The target was a glutamate ligase domain-containing protein from Eubacteriales.

Target sequence: MPARIEVLRRHPLLLLDGCHNPDGAKMLAATLTRADFEENLVGVLGVLADKDYKDMLVRSGPCFAKIYTVTPNCPRALSAEELQKEARFHTDAEAADSVADAIRKAVDYADENNLAGVVVCGSLYLAAEARPLLLKEAEK

Starting nanobody, numbered sequentially along the chain: QVQLVESGGGLVQAGGSLRLSCAASGSNFRIHRMGWYRQAPGKQRELVAAILRNGSPAYADSVKGRFTLSRDNAKNTVYLQMNSLKPEDTAVYYCNVIARDEYWGQGTQVTVSS

Predicted structure:
């Protein structure tokens, strides 16, 4: 299994997924659509430059009302700025300075706009970096 | 499920204008994005312009300021106004729609002569 959906809090949603290819993004989107979350989530996305991140955005983009892009802690990372250039073709998209900054902004945006929650996805490196931050957020 | 009807391509001199249209028909699902890709001979297909359900447009840097994308929500139709055309804009232009799935038009040729 290249990716695994992990729910860290249900209300409001904090969801972590390590998907890093279009098939994983399609499975995530199908799961979120079945749960009636279409365009009702904020995404925190970070990808590696050598992955088909454009097609990942085609598959998962419809789930998000807003995307914050981040640079995963990996030498092969696509920069947050470069990912934002592509993400803006799918929804409102903003590059963030760090994973922590992106999560804080995403949670605040979701709350301010009465959205269902936040999804962090796009690579295993991002998932590993984000997990402790999301667990701390879920304690609140 | 979704059918796409494209029109507006053709031959035009450099500096000229063309207007492409793409009408999406079908029922029972939301259209999240409509837009245009293009593919020149020997090159990869590239995203040119896209417009979301809320009317927010985005453009590739190579066409920004020259191309304008608009949408008629009542007709589920998107229009690409292409001004100040250059020979490098010569390509097959494909309508693209993202809904439950991704849909493509058959393509329309745009040829810009110098």

All structures and binding effects described here were predicted by computation, and none is an experimental result.

The first variant combined F29Y in CDR1 with R53S in CDR2, and it came out ahead in the prediction. Neither aromatic residue at position 29 held a steady contact. At position 53, a salt bridge to the target's loop residue E39 became a serine hydrogen bond. The binder's other arginines rearranged: R30 packed against E39 and gave up its salt bridge to E38, while R100 paired with E38 and lay against the target's T33. The gain may have come from this redistribution, and the variant became the template.

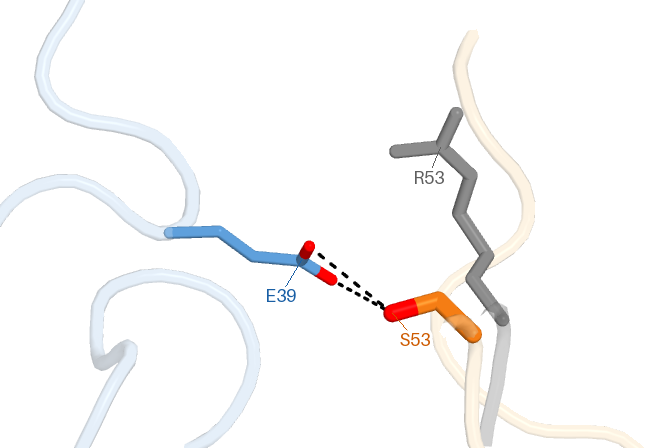
R53S beside the target's E39, with the old side chain in gray, the new one in orange and target residues in blue. These views use one predicted model apiece and draw its polar contacts as dashes; only those that persist from model to model count as bonds in the text.

S53V with A58V, both in CDR2, produced a large predicted loss. Valine at 53 still touched the target's E39 but had no hydroxyl to offer its carboxylate. Valine at 58 rested on the target's F89, as alanine had. The binder's R100 also let go of T33 and E38, so the cost could not be traced to one position. Both substitutions were dropped.

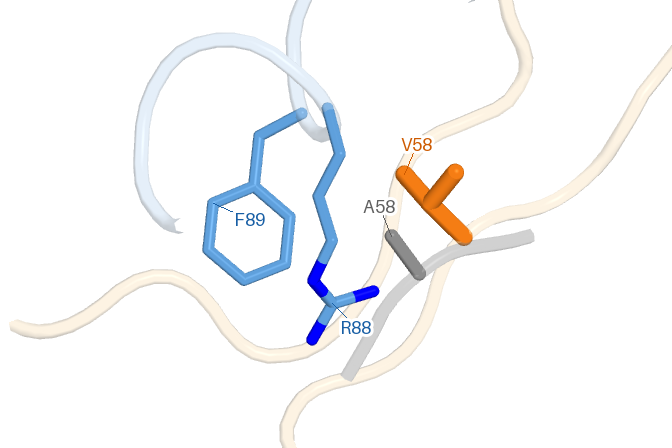
A58V with the target's R88 and F89.

The calculation strongly disfavored H32D in CDR1 together with R100S in CDR3, and found no reliable binding mode. In the template, H32 had hydrogen-bonded to the target's E39 and packed against both it and P62. Aspartate would put a negative charge beside that glutamate, while serine at 100 could not maintain the salt bridge to E38. Both changes plausibly suited this acidic loop poorly.

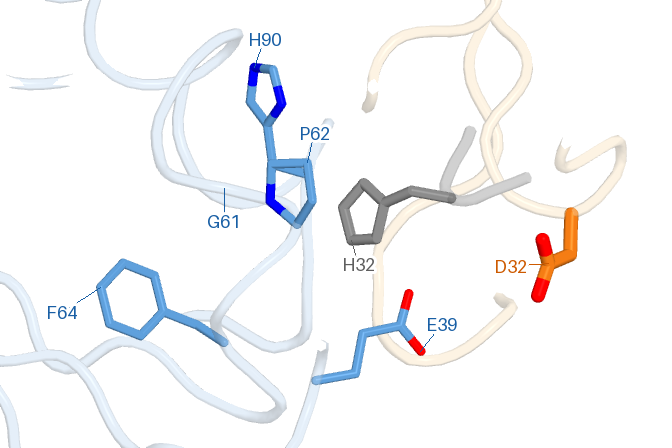
H32D overlaid on the template's pose, near the target's E39, G61, P62, F64 and H90.

A variant carrying R33Q in CDR1 and R100G also fell far behind in silico, with no trustworthy placement on the target. The binder's R33 had only grazed the target's F89 and H90, so its contacts explained little. Glycine at 100 removed the side chain that had engaged T33 and E38, although the pairing left its share of the loss uncertain.

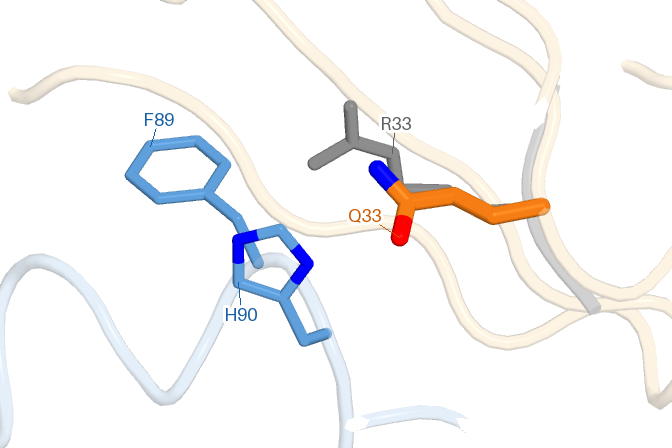
R33Q next to the target's F89 and H90.

S56K in CDR2, with I98V and R100Y in CDR3, was favored by the calculation. Where serine had made no lasting contact, K56 lay along the target's loop residue D92 and formed a salt bridge with it. The shorter side chain at 98 moved from the target's V58 to P62, and Y100 traded the arginine's contacts for packing on F37.

Elsewhere, the binder's R30 recovered its salt bridge to E38, H32 gained a hydrogen bond to the backbone of G61, and E102 no longer sat close to the like-charged D55 of the target. A backbone hydrogen bond from the binder's Y59 to R88 was lost. The new charge pair and the eased repulsion were both plausible contributors, and all three substitutions entered the template.

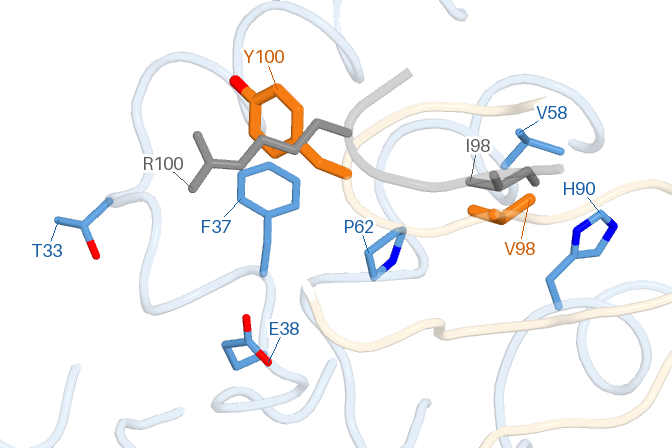
I98V and R100Y among the target's T33, F37, E38, V58, P62 and H90.

L52Y, alone in CDR2, was predicted to be very harmful and left the model without a convincing complex. The leucine had nestled against the target's H90, T91 and D92, where a helix gives way to a loop. A longer, rigid aromatic side chain probably could not fit the same space, so leucine stayed.

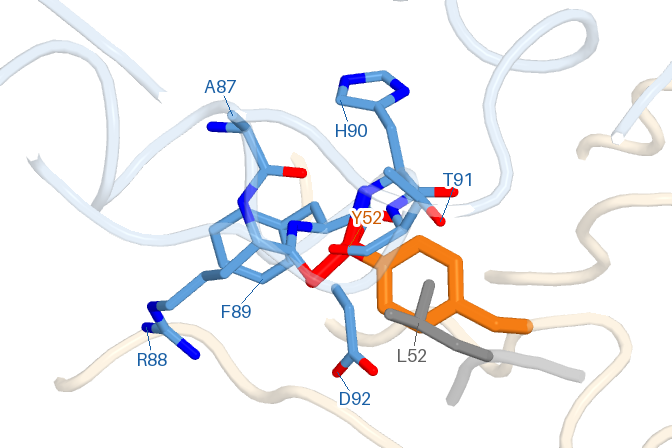
L52Y against the target's segment from A87 to D92.

The single substitution Y100G underperformed the template in silico. Packing on the target's F37 vanished with the ring, and CDR1 loosened too: R30 stopped packing on E38 and E39, and H32 lost its bond to the G61 backbone. The return of the binder's Y59 bond to R88 did not compensate. The tyrosine thus seemed to supply a contact of its own and to steady the neighboring loop.

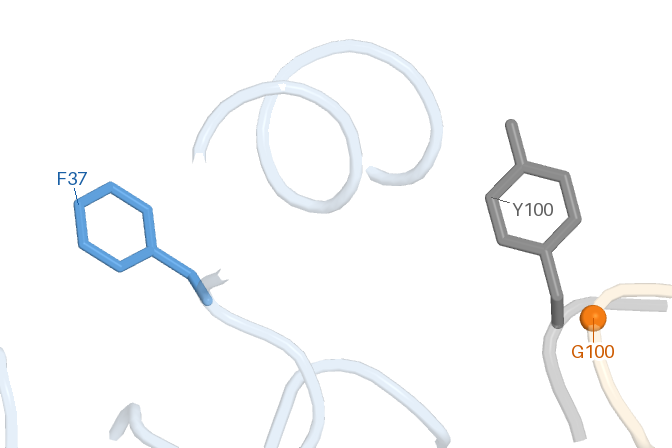
Y100G and the target's F37.

Combining Y29T and R30K in CDR1 with A58F gave a steep predicted loss, and no dependable pose emerged. The binder's Y29 had by now settled against the target's R34 and F37, and R30 held E38 and E39 through salt bridges, packing and backbone hydrogen bonds. Lysine kept the charge but lacked the broad hydrogen-bonding guanidinium group. Phenylalanine may also have been too large where alanine had met the target's R88 and F89. These effects could not be separated.

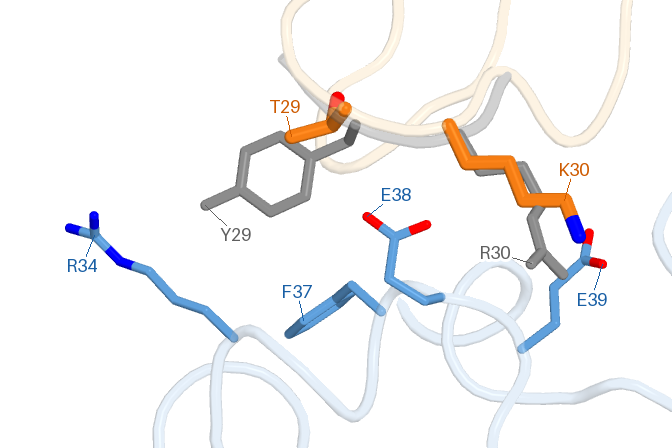
R30K and Y29T overlaid on the template's pose, with the target's R34, F37, E38 and E39.

S53A with Y100N came out behind in the prediction. Alanine could not hydrogen-bond to the target's E39, and asparagine did not replace the ring on F37. The binder's R30 lost its salt bridge and packing with E38, and H32 gave up the G61 backbone while gaining a bond to E38. Y59 again bonded to the target's R88. The resemblance to Y100G suggested that losing the tyrosine accounted for at least part of the decline.

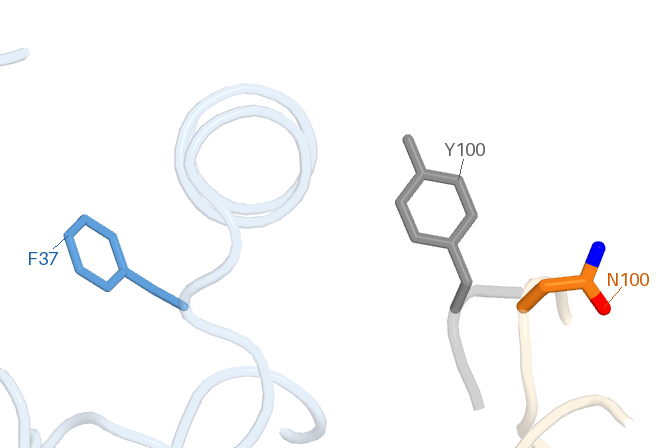
Y100N near the target's F37.

Y29W, H32N and the CDR3 substitution A99F were together heavily disfavored by the calculation, which could not settle on a bound arrangement. The binder's H32 had been a hub, hydrogen-bonding to the target's E39 and T91 and to the backbones of G61 and H90, while packing on P62. Asparagine was unlikely to reproduce all that. Added bulk at 29, beside the target's R34 and F37, or at 99, where alanine had just brushed P62, may have contributed.

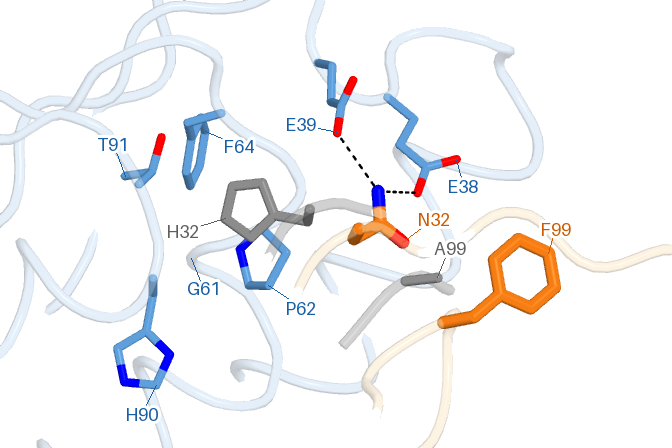
H32N and A99F with the target's E38, E39, G61, P62, H90 and T91.

P57T in CDR2 was predicted to be helpful and was adopted into the template. Neither proline nor threonine made a persistent contact with the target, so the contacts did not explain the gain. Removing the proline's backbone constraint may have eased the positioning of the binder's adjacent K56 and A58.

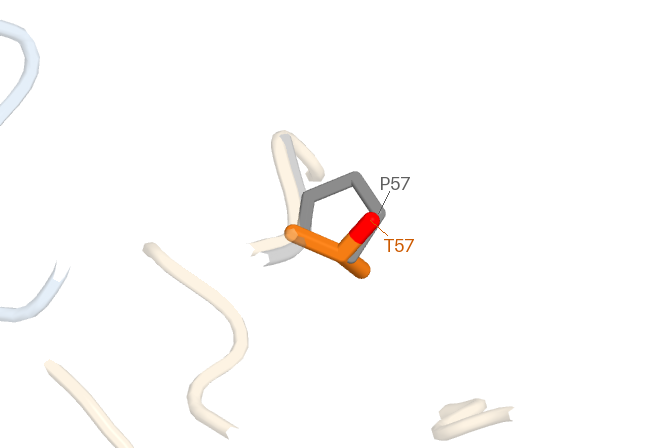
P57T, with no target residue close enough to be drawn.

Pairing S53G with D101V in CDR3 led to a large predicted loss. Glycine gave up the hydrogen bond to the target's E39, and valine gave up the salt bridge that D101 had been making with the target's K26. The binder's R30 also lost its packing and salt bridge with E38, and H32 came away from T91. New packing of Y100 on the target's T33 was apparently poor compensation for the polar contacts.

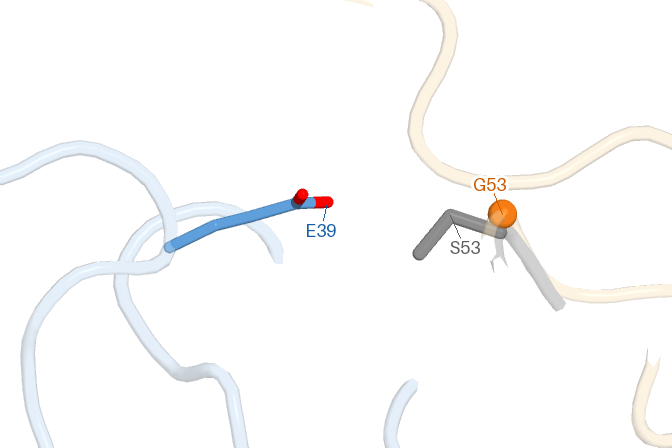
S53G beside the target's E39.

S53K and N54K, adjacent in CDR2, underperformed badly in silico. K53 did form a salt bridge with the target's E39, but the binder's R30 lost its own salt bridge and packing there, along with a hydrogen bond to the E38 backbone. The lysine may simply have displaced a better partner. Meanwhile, K54 made no stable contact where asparagine had hydrogen-bonded to the target's D92. Extra positive charge was therefore no guarantee of a gain, even beside acidic residues.

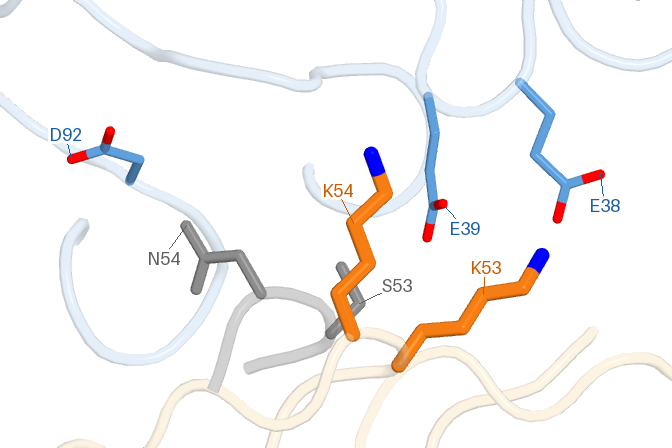
S53K and N54K with the target's E38, E39 and D92.

The combination of Y29L, R30Y and L52E was predicted to be severely harmful, yielding no credible docked structure. It removed the binder's aromatic contact with F37 and the arginine's salt bridges to E38 and E39. It also replaced the leucine on the target's H90 and T91 with a carboxylate near the acidic D92. The changes at 30 and 52 were the more likely causes, though neither was tested alone.

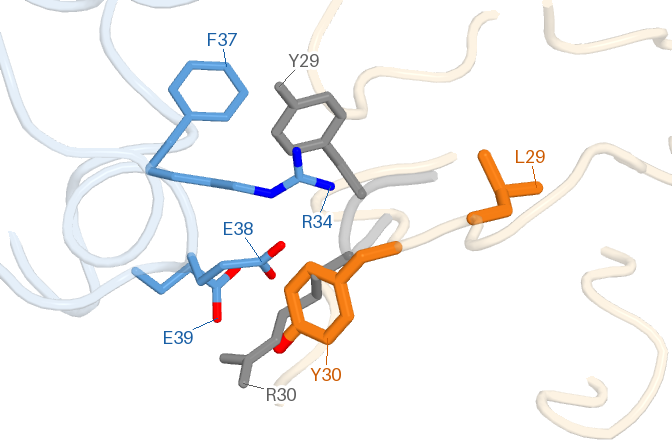
R30Y and Y29L overlaid on the template's pose, near the target's R34, F37, E38 and E39.

S53G with V98L came out far behind in the prediction. Leucine packed on the target's P62 as valine had, gaining no new partner, while glycine again left E39 without its serine hydrogen bond. The binder's R30 lost its packing on both glutamates and a bond to the E38 backbone. R30 had weakened in both S53G variants, which hinted that the serine helped organize this corner of the interface.

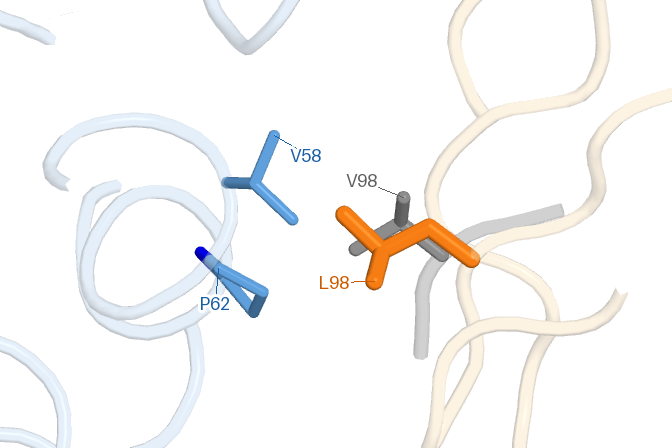
V98L with the target's V58 and P62.

Y29R and R33S, both in CDR1, outperformed the template in silico and were kept. The contacts offered no clear reason. R29 only skimmed the target's T33 and E38, whereas tyrosine had packed on F37. The binder's R33 had by this stage been packing on H90 and hydrogen-bonding to it and to the F89 backbone, but serine scarcely reached either. R30 also lost a hydrogen bond to the E38 backbone. Moving a positive charge toward the acidic loop might have helped.

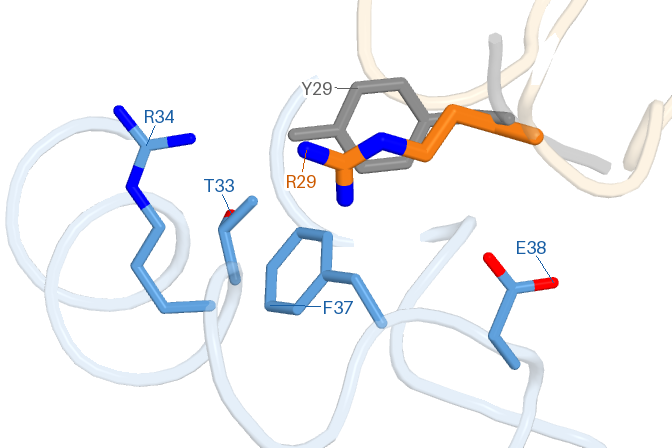
Y29R near the target's T33, R34, F37 and E38.

That variant was the best of the run, far ahead of the starting nanobody in the prediction and with a confidently modelled interface. It carried F29R, R33S, R53S, S56K, P57T, I98V and R100Y.

Final sequence: QVQLVESGGGLVQAGGSLRLSCAASGSNRRIHSMGWYRQAPGKQRELVAAILSNGKTAYADSVKGRFTLSRDNAKNTVYLQMNSLKPEDTAVYYCNVVAYDEYWGQGTQVTVSS

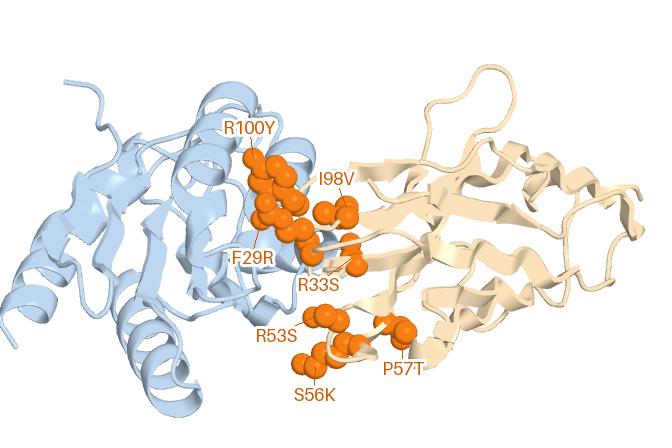
The whole final complex, with the target in pale blue, the binder in pale orange and the side chains that differ from the start as orange spheres.

Overall, the predictions favored a binder that met the target's acidic loops with well-placed donors and positive charges. At E38 and E39, that meant arginine at binder position 30, a small hydroxyl at 53, and histidine at 32, which also reached G61, P62, H90 and T91. At D92, it meant asparagine at 54 and lysine at 56.

Against the helices, the calculation favored modest hydrophobic side chains on the binder: L47, A50 and A58 around F89, L52 on H90 and T91, and V98 on P62. Tyrosine was preferred at 100, where it ended up on the target's T33, and threonine beat proline at 57. The binder's Y59 added a backbone bond to R88, and E102 packed on the target's V58. Positions 29 and 33 could give up their close contacts.

The clearest things to avoid, each tested alone, were tyrosine at 52 and glycine at 100. Evidence from combined substitutions also argued against replacing R30, H32 or S53, enlarging A58, putting lysines at 53 and 54, or bringing acidic side chains close to the target's E39 and D92.